The target is ABC transporter G family member 3 (ABCG3) from Arabidopsis thaliana, represented by a sequence that may cover only one domain. The site combines a helical surface rich in tyrosine and leucine with neighbouring loops.

Target sequence: IAWKDLTVTMKGKRKYSDKVVKSSNGYAFPGTMTVIMGPAKSGKSTLLRALAGRLPPSAKMYGEVFVNGSKSHMPYGSYGFVERETQLIGSLTVREFLYYSALLQLPGFLFQKRSVVEDAIQAMSLSDYANKLIGGHCYMKGLRSGERRRVSIARELVMRPHILFIDEPLYHLDSVSALLMMVTLKKLASMGCTLVFTIYQSSTEVFGLFDRICLLSNGNTLFFGETLACLQHFSNAGFPCPI

The starting design is a helical minibinder of 87 residues: SPEDLQRLAEKIIELTREVFRALLEAKEGDPETALRKIEDLERKLQELEDEIGKYSPEEAKRLQDEVEKLREWLEYIRKLIEELLRE

The two are predicted to dock like this:
């Protein structure tokens, strides 16, 4: 997926459209992790939604988005989008939640739905938790935030997406859980899924796992390129790395 | 008592599983059988909510929240079944 001169405006309360993303350019290669980084209100979530075709009705997009070199819309069901916060059903086990999610989303035979569920469990390193209640309700202890976040991503994997957009996969995770999440996502990308996601901050170990970085501030793309080039860019300019 | 609230939580969990089994019946089996299961589950949910209402809101807050979520699922699944039956 690639984007050129991508601008997103939002209808303001004061009758004026505000540019939230300003003439952004970038790309993500198949099977790689491309990260949109920036502080709050940098436009990273808006850029993510623009690439996924998930902009709200109050937003307008200008510029071009290319999928596999073609100016075409992504086929329905070819991508997944993981919201920053996803509601899980605590009264179900991980396997049950994913199975019923597949039942509601996918046509096809029952055994095909079980197969995609088991694949999603394995891909997100959830095998040890598959028969455990998701929990976190009704005086029932359940999964920790890291496992819960992996379940929310696994829910989208039952659709077998070619491209997965994730809004803040590390949201509210401790450093150990965040590292596990990124290692898991790196492995997922290596199996052929293209990942594009937003991150507010990362540790040095997590940063090293990213293939490409799109650095945003106030809607402007400050840097786009490979991870090593990002470090050299800011070191050469004498600024602290914003990550 | 804490044991009573725990028992109610276990009832909510079992009822939730039955609701999703009814969804499976509706989509893979007989929607009329699934509708009858949903009607029975709606009755059981009301009985459970009445039992939870015997406790103060502070004691039963989490249980009440889960009952409301389950009611939303029941309404959704009932509408799905009714749509299937019109076809």
């Amino acid at each position: 997926i690639a984007w050129k001169d991508l601008t997103v405006t939002m209808k303001g309360k004061r009758k004026y459209s505000d540019k939230v993303v300003k003439s952004s350019n970038g790309y993500a290669f198949p099977g790689t992790m491309t990260v949109i980084m920036g502080p709050a209100k940098s436009g990273k979530s808006t850029l993510l939604r623009a690439l996924a075709g998930r902009l709200p009705p109050s937003a307008k997009m200008y510029g071009e988005v290319f999928v596999n070199g073609s100016k075409s819309h992504m086929p329905y069901g070819s991508y997944g989008f993981v919201e920053r916060e996803t509601q899980l059903i605590g009264s179900l086990t991980v396997r049950e939640f994913l199975y019923y999610s597949a039942l509601l989303q996918l046509p096809g035979f029952l055994f095909q739905k079980r197969s995609v569920v088991e694949d999603a469990i394995q891909a997100m390193s959830l095998s040890d938790y598959a028969n455990k209640l998701i929990g976190g309700h009704c005086y029932m202890k359940g999964l920790r935030s890291g496992e819960r976040r992996r379940v929310s991503i696994a829910r989208e994997l039952v659709m077998r997406p070619h491209i997965l957009f994730i809004d803040e996969p590390l949201y509210h995770l401790d450093s150990v859980s965040a590292l596990l999440m990124m290692v898991t996502l790196k492995k997922l990308a290596s199996m052929g899924c293209t990942l594009v996601f937003t991150i507010y901050q990362s540790s040095t170990e997590v940063f090293g796992l990213f293939d490409r970085i799109c650095l945003l501030s106030n809607g402007n793309t400050l840097f786009f390129g490979e991870t090593l080039a990002c470090l050299q860019h800011f070191s050469n300019a004498g600024f602290p790395c914003p990550i | 008592s804490p044991e009573d609230l725990q028992r109610l939580a276990e009832k909510i969990i079992e009822l939730t599983r039955e609701v999703f089994r009814a969804l499976l019946e509706a989509k893979e089996g007989d929607p009329e059988t699934a509708l009858r299961k949903i009607e029975d589950l709606e009755r059981k949910l009301q009985e459970l909510e009445d039992e939870i209402g015997k406790y103060s809101p502070e004691e039963a807050k989490r249980l009440q929240d889960e009952v409301e979520k389950l009611r939303e699922w029941l309404e959704y699944i009932r509408k799905l079944i009714e749509e299937l039956l019109r076809e």

All structures and binding outcomes described here are computational predictions, and none is measured experimentally.

Initially, the binder's first helix runs from target Cys138 and Tyr139, past a salt bridge between binder Arg17 and target Glu96, to target Leu103 and Leu104. The third helix lies alongside it. Each variant is made from and compared with the baseline, meaning the best design so far.

Modelling of Glu28 to Gln with Glu83 to Phe places the first variant slightly above the starting design. Binder residue 28, in the first helix, gives up its contact with target Leu103 and its salt bridge to target Lys113, while residue 83, in the third, has no lasting contact in either form. Binder Gln6 and Ala9 gain contacts with target Tyr139, which may compensate. Neither substitution can be credited alone, and both enter the baseline.

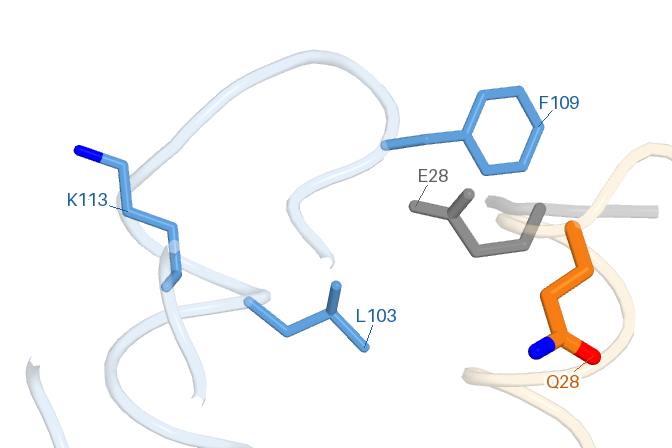
Binder Glu28 to Gln, with the old side chain in gray, the new one in orange, and target Leu103, Phe109 and Lys113 in blue. These views use one predicted model apiece and draw its polar contacts as dashes; the text follows the consensus of the predictions, so the two can differ.

In the variant combining Glu25 to Leu with Glu59 to Leu, predicted recognition of the target is essentially unchanged. Position 25, in the first helix, stays out of the interface, and position 59, in the third, loses a marginal contact with target Tyr139. Binder Gln6 also loses its hydrogen bond to that tyrosine's backbone, without evident net cost. The baseline is retained.

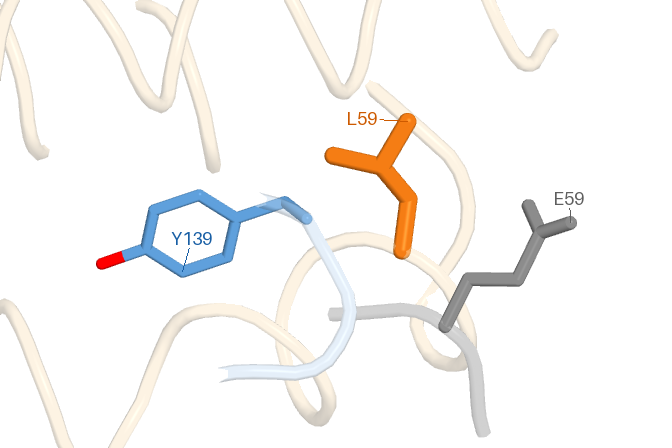
Binder Glu59 to Leu, shown with target Tyr139.

With Arg21 to Trp and Glu25 to Leu, predicted binding is on par with that of the baseline. Like the arginine it replaces in the first helix, the tryptophan only grazes target Tyr100, so its large ring apparently finds little surface to cover. Neither substitution is kept.

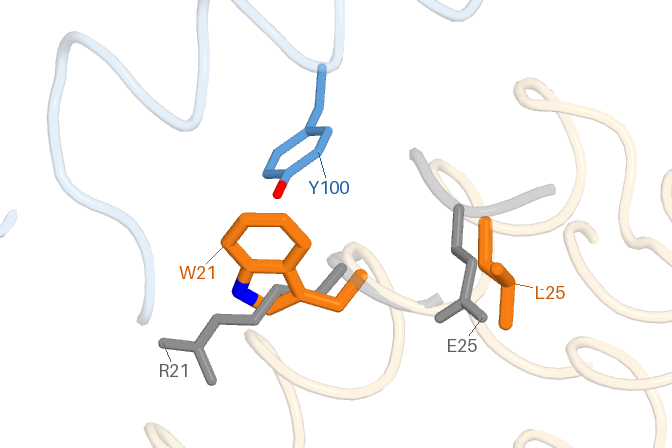
Binder Arg21 to Trp and Glu25 to Leu, shown with target Tyr100.

The calculation places Glu25 to Leu with Lys69 to Leu level with the baseline. Neither position holds a contact before or after, although contacts around target Tyr139 rearrange. Replacing these charges with hydrophobic side chains seems to bury nothing new at either position, and the baseline stands.

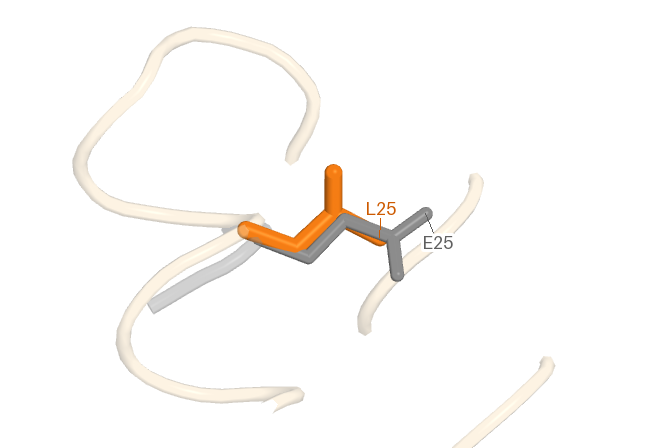
Binder Glu25 to Leu, with no target residue near enough to draw.

In the variant pairing Glu25 to Leu with Phe83 to Arg, predicted recognition is slightly better. Neither position engages the target consistently, so the contacts do not explain the gain. Leu25 and Arg83 join Gln28 in the baseline.

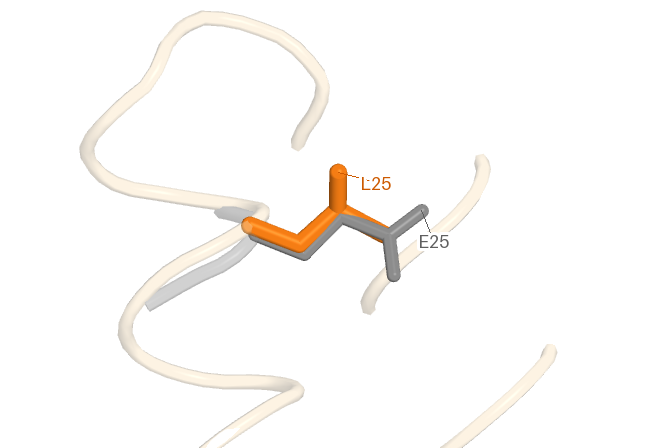
The binder's Glu25 to Leu substitution, with no target residue within drawing range.

For Arg21 to Leu with Arg83 to Phe, computed binding matches that of the baseline. Binder Leu21 only brushes target Tyr100, as arginine and tryptophan do, which suggests a tolerant position at the rim. An added contact between binder Thr16 and target Leu92 brings no overall benefit, and the variant is set aside.

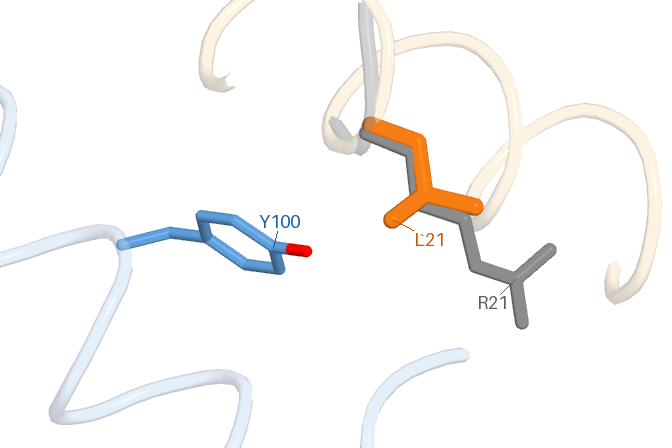
Binder Arg21 to Leu, shown with target Tyr100.

Modelling puts Leu5 to Phe with Arg83 to Phe about level with the baseline. Near the start of the first helix, Leu5 rests against target Tyr139, whereas phenylalanine does not maintain that contact. Binder Arg62 and Glu66 engage the tyrosine instead, possibly offsetting the loss. The baseline is unchanged.

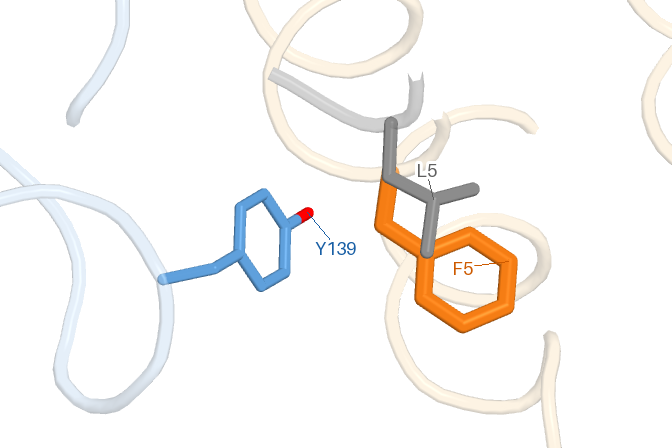
Binder Leu5 to Phe, shown with target Tyr139.

In the variant carrying Leu24 to Met and Arg83 to Phe, predicted recognition is poorer. Leu24, in the first helix, lies against target Tyr99 and Leu103, while methionine keeps Tyr99 but exchanges Leu103 for Tyr100. Branched leucine may fit this helical surface better than a longer, flexible chain. Since Phe83 also appears in the two preceding neutral variants, Met24 is the likelier cause, although it is not tested alone. Neither is adopted.

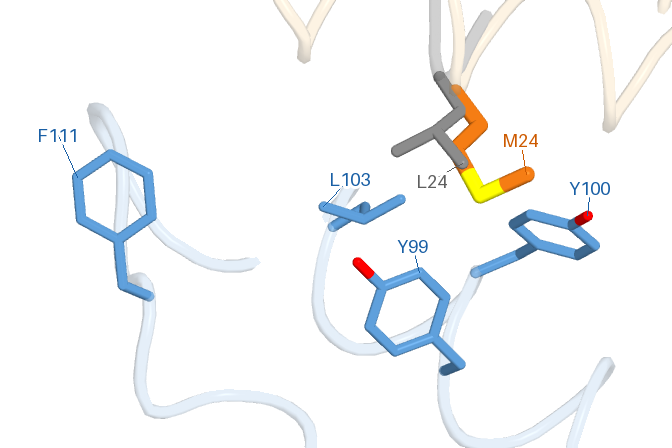
Binder Leu24 to Met, shown with target Tyr99, Tyr100, Leu103 and Phe111.

With Arg62 to Leu alone, predicted binding is far stronger than that of the baseline. In the third helix, arginine contacts target Cys138, whereas leucine sits against both flanking residues, His137 and Tyr139. A compact, uncharged side chain plausibly suits these two rings and lets the neighbouring helix settle. Consistent with this, binder Gln6, Ile12 and Thr16 gain packing against target Tyr139, Met140 and Leu92, respectively. Leu62 is carried into the baseline.

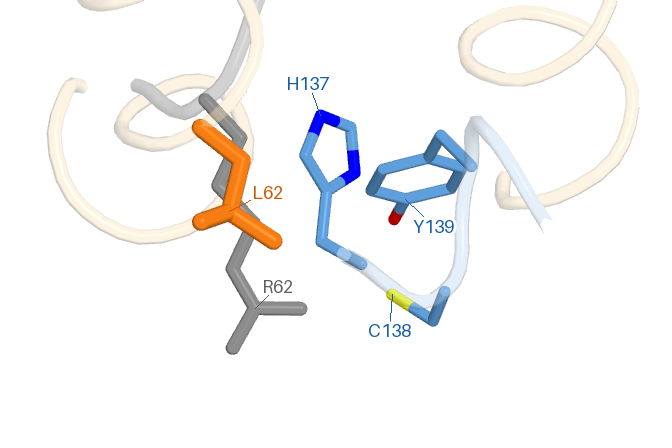
Binder Arg62 to Leu, shown with target His137, Cys138 and Tyr139.

The prediction for Val19 to Ala, Leu62 to Arg and Arg83 to Phe falls below the baseline. Binder residue 19, in the first helix, has no persistent target contact in either form. Arg62 returns to target Cys138, and binder Ile12 and Thr16 lose their contacts with target Met140 and Leu92. The reversal at position 62 probably accounts for the decline, leaving the effect of Ala19 unresolved. The baseline is kept.

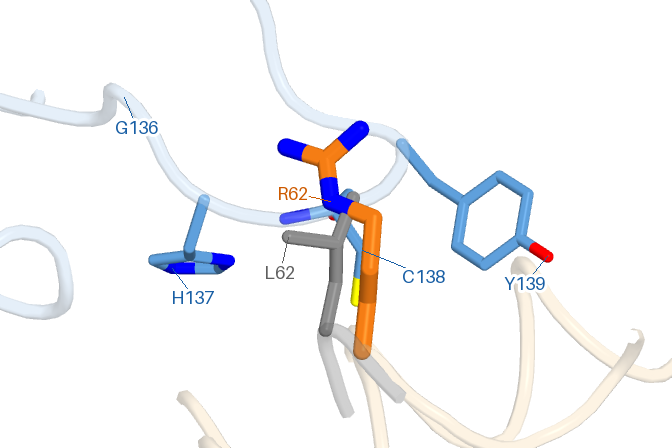
Binder Leu62 to Arg, shown with target Gly136, His137, Cys138 and Tyr139.

In the variant with Leu62 to Arg, Lys69 to Glu and Arg83 to Phe, modelled recognition is far poorer. Lys69, in the third helix, skims target Gln87, and glutamate adds only glancing contacts with Leu88 and Ile89. Binder residue 62 again trades the two rings for target Cys138, while Gln6 loses its hydrogen bond and Ala9 its packing at target Tyr139. Contacts gained elsewhere apparently cannot make up for this, and the variant is dropped.

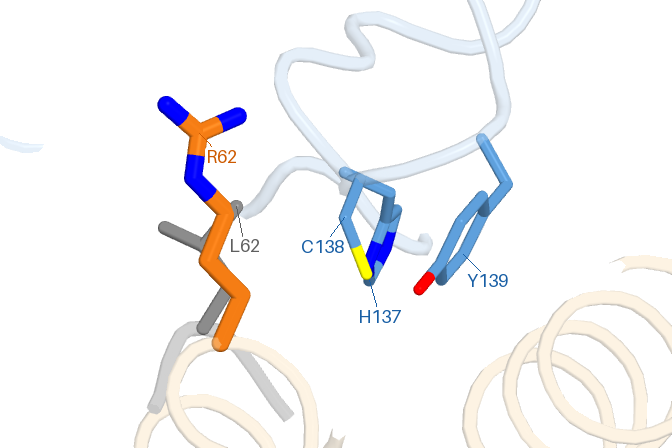
Binder Leu62 to Arg, shown with target His137, Cys138 and Tyr139.

For Leu24 to Tyr with Leu62 to Arg and Arg83 to Phe, binding is expected to be far weaker than that of the baseline. Binder Leu24 now spans target Tyr99, Leu103 and Leu110, but tyrosine retains only Tyr99. Like methionine, it loses Leu103, supporting a preference for leucine's shape. Its share of the decline is uncertain because the Leu62 contacts disappear too. No substitution is retained.

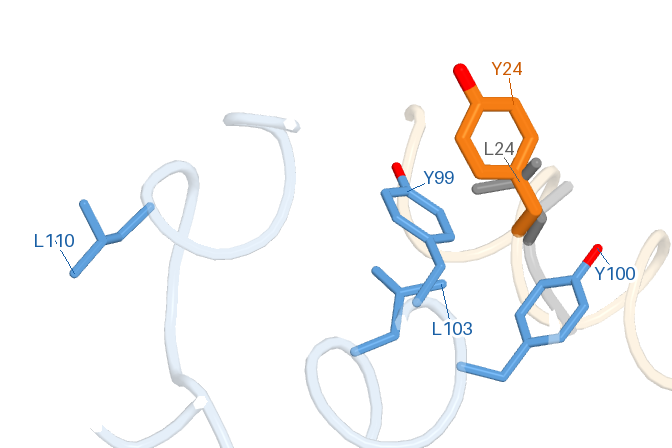
Binder Leu24 to Tyr, shown with target Tyr99, Tyr100, Leu103 and Leu110.

Modelling places Leu62 to Arg, Glu72 to Asp and Arg83 to Phe far below the baseline. Position 72, in the third helix, keeps its charge and remains outside the interface. Arg62 shifts to target Cys138, binder Gln6 releases target Tyr139, and binder Ile12 releases target Met140. Aspartate is less favorable in helices and might add to the cost, but that effect is not isolated. The baseline stands.

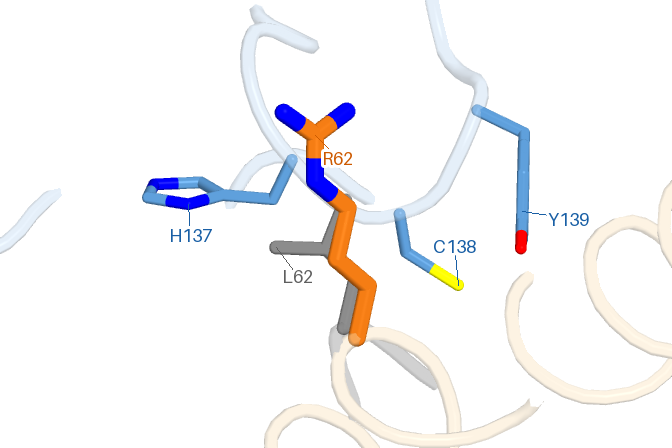
The binder's Leu62 to Arg substitution beside target His137, Cys138 and Tyr139.

In the variant combining Glu59 to Tyr, Leu62 to Arg and Arg83 to Phe, predicted recognition is poorer. Binder residue 59 goes from a marginal contact with target Tyr139 to a backbone hydrogen bond. Arg62 also reaches Tyr139 but lacks leucine's contact with target His137, and binder Gln6, Ala9 and Ile12 lose interactions with the same loop. Reaching the tyrosine thus seems insufficient to replace the leucine's fit, and the variant is not adopted.

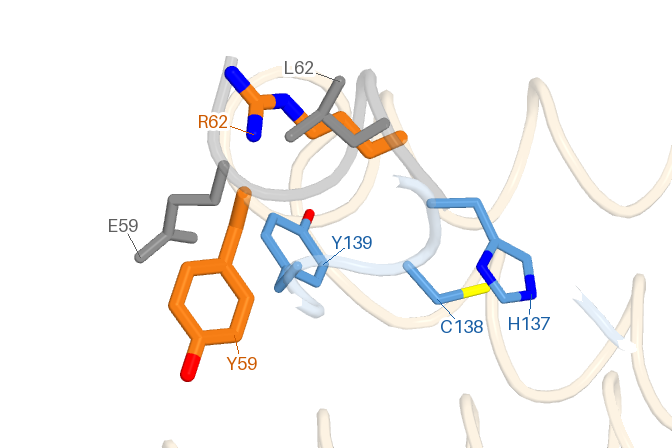
Binder Leu62 to Arg and Glu59 to Tyr, shown with target His137, Cys138 and Tyr139.

The best design overall carries Glu25 to Leu, Glu28 to Gln, Arg62 to Leu and Glu83 to Arg. Its predicted binding is far better than that of the starting design, and its interface is modelled with moderate confidence.

Final sequence: SPEDLQRLAEKIIELTREVFRALLLAKQGDPETALRKIEDLERKLQELEDEIGKYSPEEAKLLQDEVEKLREWLEYIRKLIERLLRE

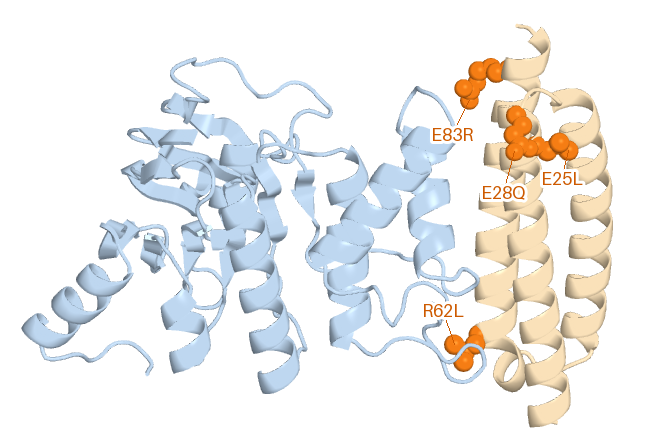
The final complex, with the target in pale blue, the binder in pale orange, and side chains that differ from the start as orange spheres.

The predictions favor a binder that covers both the target's His137 to Met140 loop and its hydrophobic helical surface. At the loop, the clearest preference is for leucine over arginine at binder position 62, against target His137 and Tyr139. Nonpolar binder residues Leu5, Ala9, Ile12, Ile13 and Leu63 complete the packing, while Gln6 and Glu66 supply hydrogen bonds.

On the helical surface, the predictions favor leucine at binder position 24, against target Tyr99, Leu103 and Leu110. The binder's aromatic Phe20 and Trp73 and aliphatic Leu23 cover adjacent hydrophobic residues, Thr16 meets target Ser91 and Leu92, and Arg17 pairs with target Glu96, although none of these is varied. Extra hydrophobicity at peripheral binder positions 21, 59 and 69 offers no evident gain. The choices to avoid are arginine at position 62 and, less certainly, methionine or tyrosine at position 24.